# A nanobody at the strand edge of a RelE/ParE family toxin

A site built from both strands and helices poses a mixed chemical problem. Backbone groups need hydrogen-bond partners, hydrophobic side chains need cover, and nearby charges must be paired or left in water. The target here, a type II toxin-antitoxin system RelE/ParE family toxin, made all these demands of a nanobody. All structures and outcomes below were computed from predictions of the interface, not measured.

Target sequence: MTYNIIFSENAKKQFQKLEQNVQKRIIASLERIRIRPESYISKLVGDPGYKYRVGDYRIILDLDNENLYILVIKIGHRKKIYKR

Starting nanobody: EVQLVESGGGLVQAGGSLRLFCAASGFTISRYAMAWLRQAPGKRREWVAYISTRGVSIYADSVRDRFTISRDNAKNTVSLQMNSLKPEDTAIYFCAAYRPRKPFAFLDEENARHWGQGTQVTVSS

Numbering runs sequentially along each chain and follows no antibody scheme. In the starting model, the binder's CDR3 loop paired with the target strand containing I5 and F7. Its CDR2 loop met the target's acidic D62 and D64 and hydrophobic L71 and I73. Every change was made in the binder, and each variant was compared with the best design so far.

## 1. T53L

The binder's T53, in CDR2, hydrogen-bonded to target D64 and N67 and made a backbone hydrogen bond with target Y69. With leucine there, computed binding went down. The variant could not be placed reliably, but leucine has no hydroxyl and probably left those polar side chains without a partner.

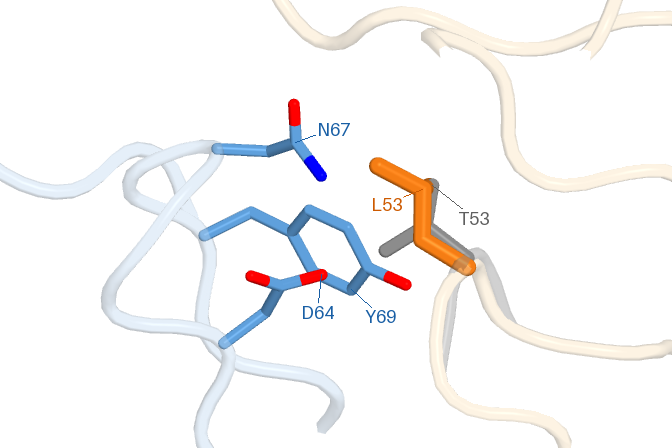
T53L overlaid on the earlier pose near target D64, N67 and Y69, with the old side chain gray, the new one orange and target residues blue. In every panel, a dashed line is a polar contact in that particular model; only those that persist from model to model count as bonds in the text.

## 2. Y50R, R54H and I58R

In CDR2, Y50 rested on target L71, I58 covered target L71 and I73, and R54 hydrogen-bonded to the backbone of target L63. This variant underperformed in silico, and its binding geometry was uncertain. Two arginines would plausibly suit a hydrophobic patch poorly, although their effect could not be separated from that of R54H.

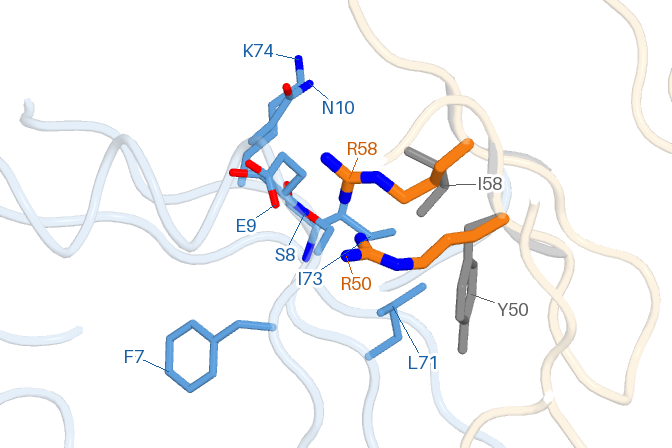
I58R and Y50R overlaid on the earlier pose, near target S8, E9, N10, L71 and I73.

## 3. P100M

P100 in CDR3 lay against target N4 and I6, with a backbone hydrogen bond to the former. Methionine sent computed binding down. No dependable pose emerged, but losing proline's ring may have loosened the loop just ahead of its pairing with the target strand.

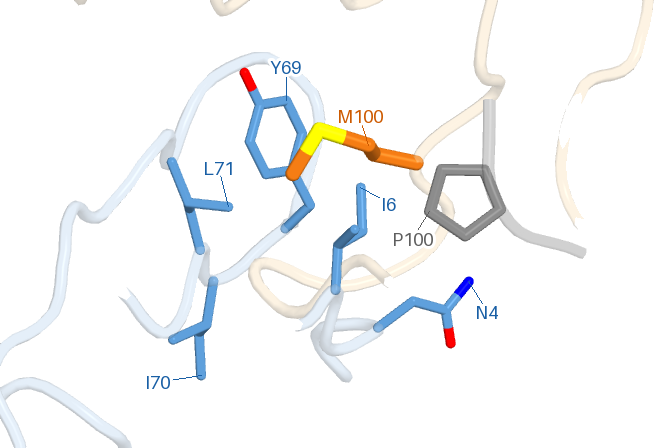
P100M overlaid on the earlier pose, beside target N4, I6, Y69 and L71.

## 4. T53S, S57A, K102G and P103A

In CDR2, T53 bonded to target D64, N67 and Y69, while S57 had no consistent partner. In CDR3, K102 grazed target N4, and P103 paired its backbone with target I5 and leaned on target R34. Together the changes underperformed in silico. The new contacts were unresolved, and a more flexible loop after the loss of proline was only one possible cause.

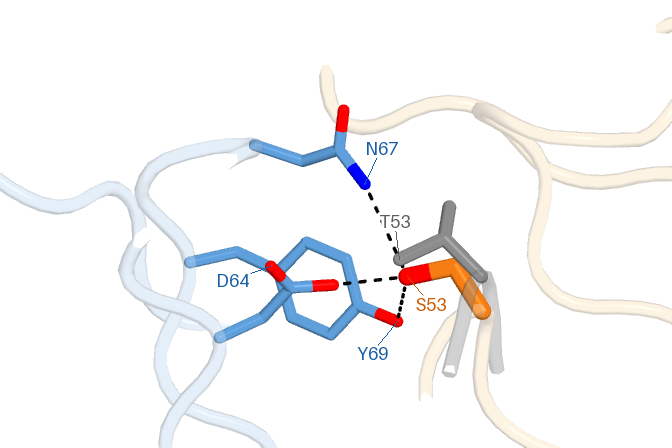
T53S with target D64, N67 and Y69.

## 5. F104G

The ring of F104, in CDR3, sat between strand and helix, against target I5, I27, L30 and E31. Computed binding went down sharply with glycine. Although no trustworthy pose was available, removing the side chain probably emptied this largely hydrophobic pocket and may also have slackened the loop.

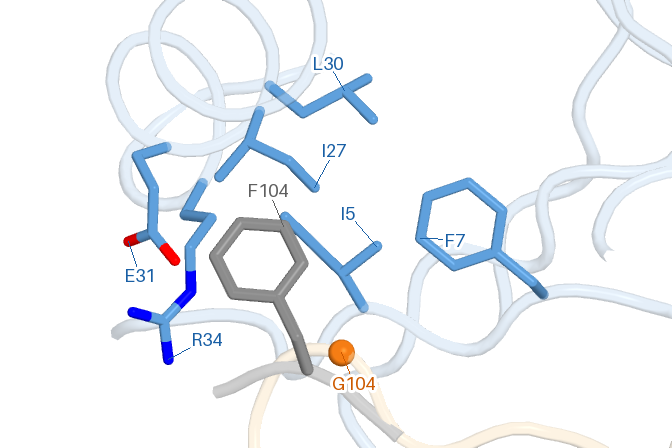
F104G among target I5, F7, I27, L30, E31 and R34.

## 6. S52E, Y59T and F104H

The binder's S52 lightly touched target D62 and Y69, its Y59 brushed target N10, and F104 occupied the pocket. The variant underperformed badly in silico and had no well-defined placement. Histidine may have been too polar for the pocket, and glutamate may have been repelled by target D62, but neither was tested alone.

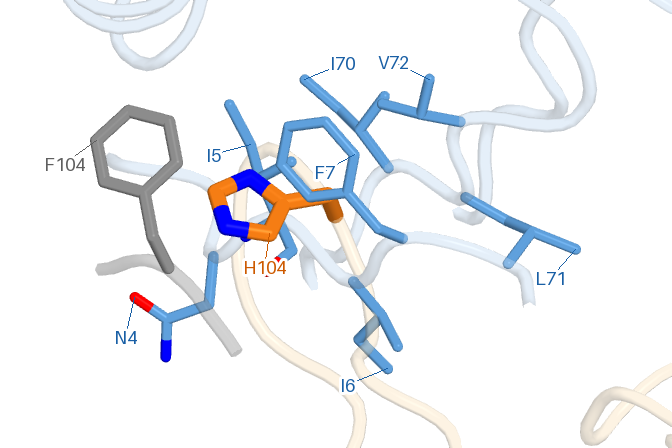
F104H overlaid on the earlier pose, with target I5, I6, F7 and L71.

## 7. T53I, P100N and R101V

These changes replaced T53 at its polar site, P100 against target N4 and I6, and R101, which only skimmed target N4. Computed binding went far down. The pose remained uncertain, though the result was consistent with earlier losses on removing the hydroxyl at binder position 53 or the proline at 100.

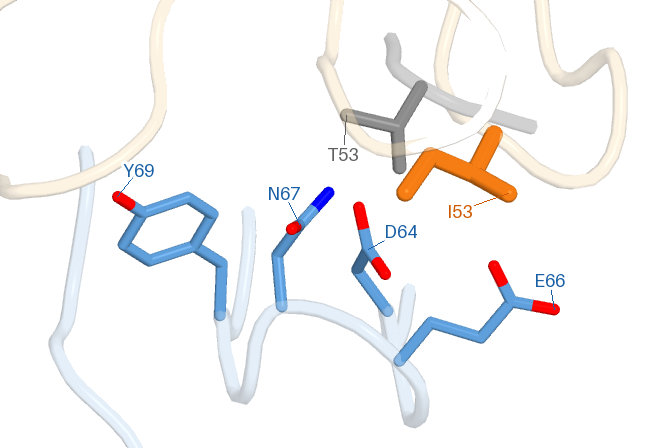
T53I beside target D64, E66, N67 and Y69.

## 8. R54T, F104M and D108V

R54 reached the backbone of target L63, F104 filled the pocket, and D108 in CDR3 made no lasting contact. In silico, the combination underperformed by a wide margin. No reliable contacts showed why; flexible methionine may have been a poor substitute for a flat ring, and threonine lacked arginine's reach.

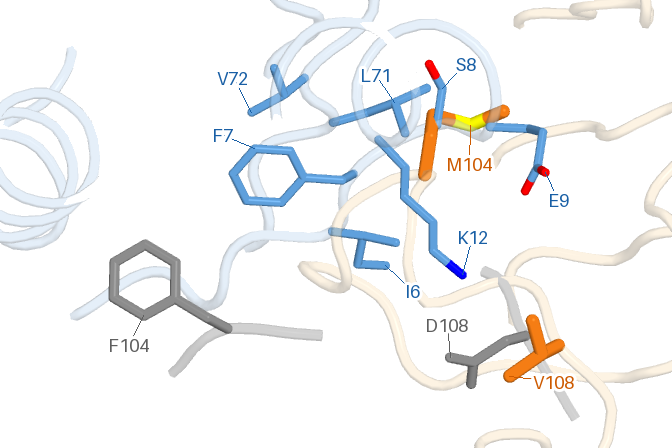
F104M and D108V overlaid on the earlier pose, near target I6, F7, E9 and K12.

## 9. R54Y

The binder's R54 donated its hydrogen bond to the backbone of target L63, between the acidic D62 and D64. When tyrosine took its place, computed binding went down. Tyrosine's position was unclear, but a neutral ring would be expected to complement this acidic stretch less well than a positive charge.

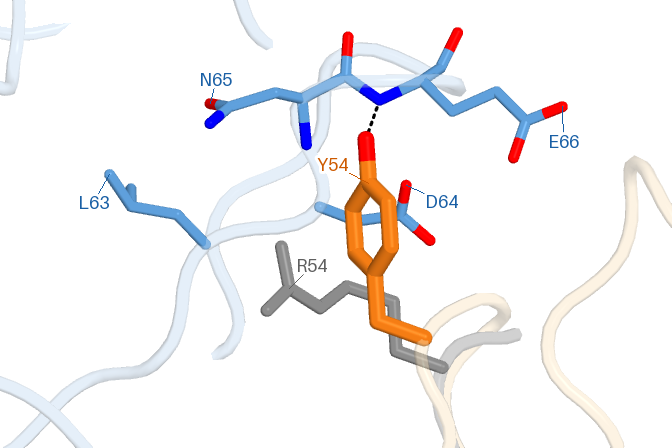
R54Y with target L63, D64, N65 and E66.

## 10. L107S

L107 in CDR3 covered target I6 and paired its backbone with target F7. The serine variant underperformed in silico and gave no convincing pose. Serine could in principle keep the backbone bond, so lost hydrophobic cover was the likelier cause. The starting nanobody remained the best design so far.

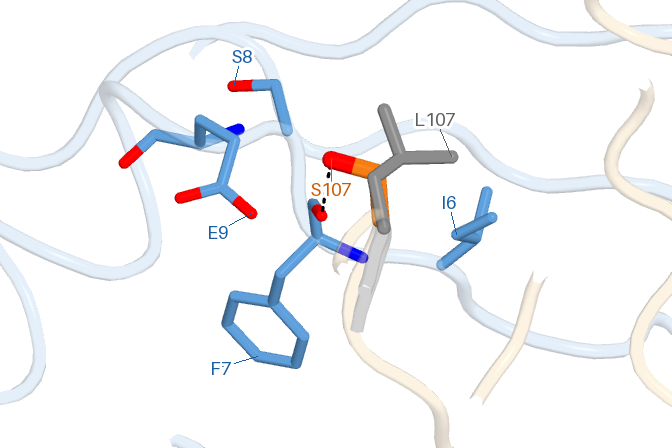
L107S alongside target I6, F7, S8 and E9.

## 11. T53S, F106Y and L107M

T53 bonded to target D64, N67 and Y69, F106 in CDR3 lay on target F7 and K12, and L107 covered target I6. Computed binding went up, and all three changes were carried forward.

S53 kept threonine's bonds and added another to target Y69, while Y106 kept the old ring's partners. M107 preserved the backbone pairing and touched target S8 as well as I6. The binder's R31 also came against target N67. The set probably helped by refining the fit while conserving each position's chemistry, though no single change could be credited.

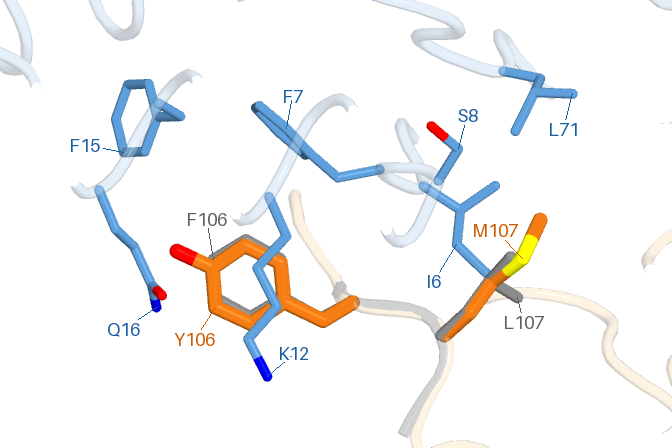
L107M and F106Y near target I6, F7, S8 and K12.

## 12. I58D

In the best design so far, I58 in CDR2 rested on target I73. Aspartate outperformed it in silico and was retained.

D58 hydrogen-bonded to target N10, suggesting that this position bordered the hydrophobic patch and could use a polar partner. Elsewhere, the binder's A33 gained a backbone hydrogen bond with target Y69, Y50 reached target S8, and V56 met target P48, while R54 stopped resting on target D64. These adjustments may have shared in the gain.

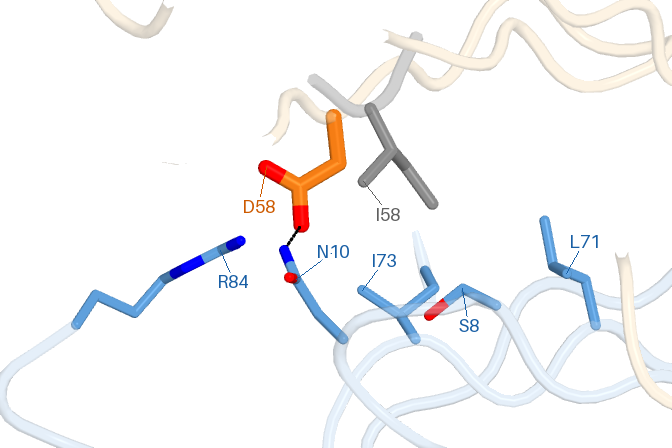
I58D with target S8, N10, L71 and I73.

## 13. A33M, S53Y and A105F

A33 in CDR1 made its backbone bond with target Y69, S53 bonded to target D64 and Y69, and A105 in CDR3 paired with the backbone of target I5 and F7. Enlarging all three drove computed binding steeply down, and the changes were dropped.

M33 touched target I6 and L71, and F105 kept its pairing while contacting target I6. The binder's D108 gained a salt bridge with target K12. However, the hydrogen bonds at positions 33 and 53 disappeared, as did contacts made by the binder's R31, V56 and Y98. Y53 merely lay against target D64, N67 and Y69, so added bulk probably failed to repay the lost polar fit.

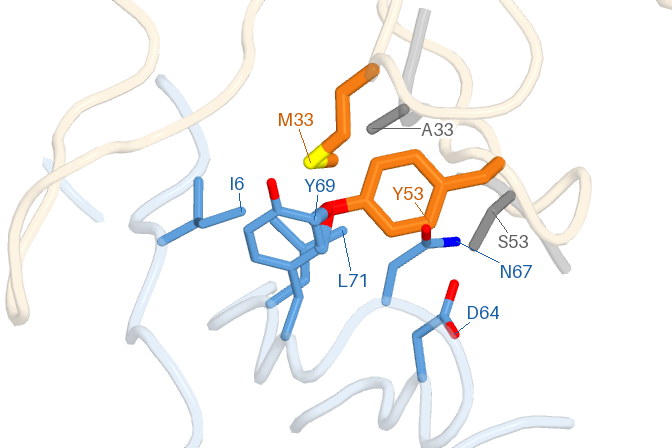
S53Y and A33M among target I6, D64, N67, Y69 and L71.

## 14. A33I, Y50F, K102G and Y106F

A33 bonded to target Y69, Y50 lay on target S8 and L71, K102 grazed target N4 and I5, and Y106 covered target F7 and K12. This variant outperformed the best design so far in silico and replaced it.

I33 settled against target Y69 and L71, and F50 extended its contacts to target I73. G102 and the restored F106 kept their predecessors' partners. The binder's S53, R54 and D58 gained packing, while P100 lost its bond to target N4 and P103 left target R34. Better hydrophobic cover around target L71 was a plausible explanation, but the changes were not separated.

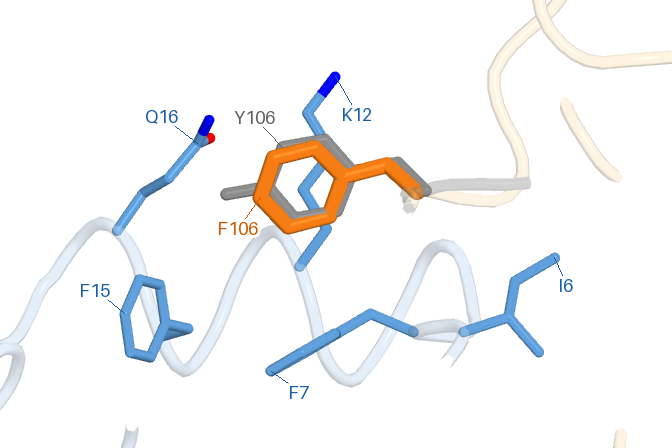
Y106F near target F7, K12, F15 and Q16.

## 15. R54N, P103L, F104L and M107H

R54 now formed a salt bridge with target D62 besides bonding to target L63. P103 paired with target I5, F104 filled the pocket, and M107 covered target I6 and S8 while pairing with F7. Computed binding went down heavily, so none of these changes was kept.

N54 hydrogen-bonded to target D62 and L63 but lacked the salt bridge. L103 touched target F7, L104 left the pocket to pair with that residue's backbone, and H107 bonded to target E9. CDR3 appeared to have slipped along the strand, which probably explained much of the loss.

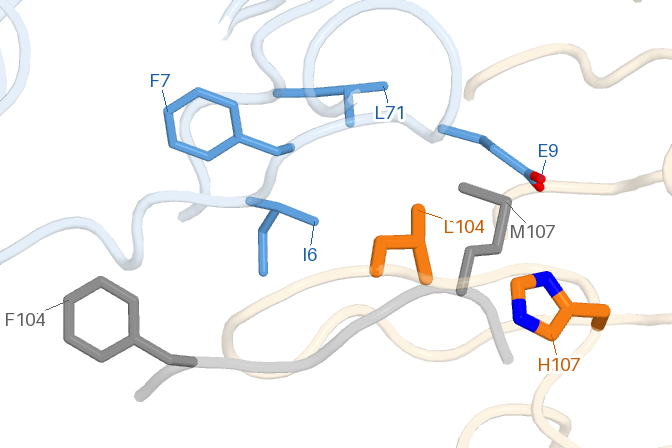
F104L and M107H near target I6, F7, E9 and L71, with the old binder overlaid on the new pose.

## 16. G102A

G102 in CDR3 made only glancing contact with target N4 and I5. With alanine, computed binding stayed about level, and glycine was kept. A102 was equally peripheral, which probably explained the tolerance. P100 regained its bond to target N4 and P103 its contact with target R34, without evident benefit.

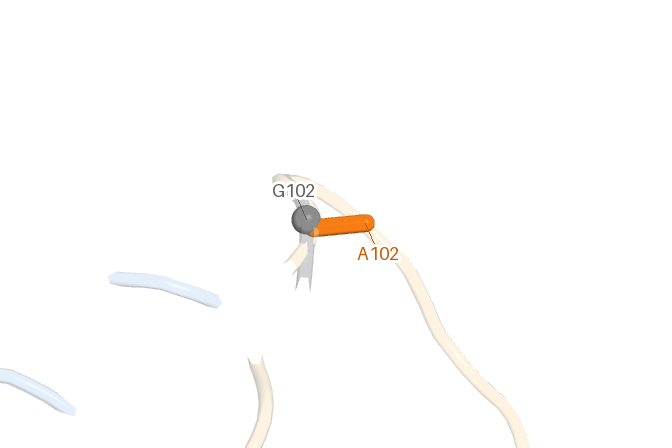
G102A, with no target residue near enough to be drawn.

## What the predictions favored

Variant 14 was the best overall and far outperformed the start in silico. It carried A33I, Y50F, T53S, I58D, K102G and L107M, and its interface was predicted with confidence.

Final nanobody: EVQLVESGGGLVQAGGSLRLFCAASGFTISRYIMAWLRQAPGKRREWVAFISSRGVSDYADSVRDRFTISRDNAKNTVSLQMNSLKPEDTAIYFCAAYRPRGPFAFMDEENARHWGQGTQVTVSS

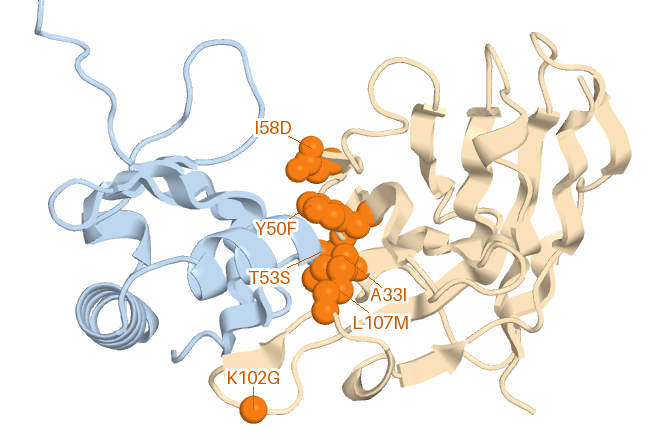
The final complex, with the target pale blue, the binder pale orange and side chains differing from the start as orange spheres.

The predictions favored a CDR3 whose backbone at 103, 105 and 107 paired with target I5 and F7, with phenylalanine at 104 in the neighboring pocket. The better designs also held prolines at 100 and 103, an aromatic ring at 106 and a hydrophobic side chain at 107.

In CDR2, they favored a small hydroxyl side chain at 53 and arginine at 54, facing target D62 and D64. Hydrophobic residues at binder positions 33 and 50 covered target L71 in the best design. Aspartate was preferred to isoleucine at 58, although the final model showed it against target I73 without the bond to N10.

The models argued against emptying the pocket, placing bulk at 53, removing the charge at 54, or altering CDR3 in ways that shifted its pairing with the target strand.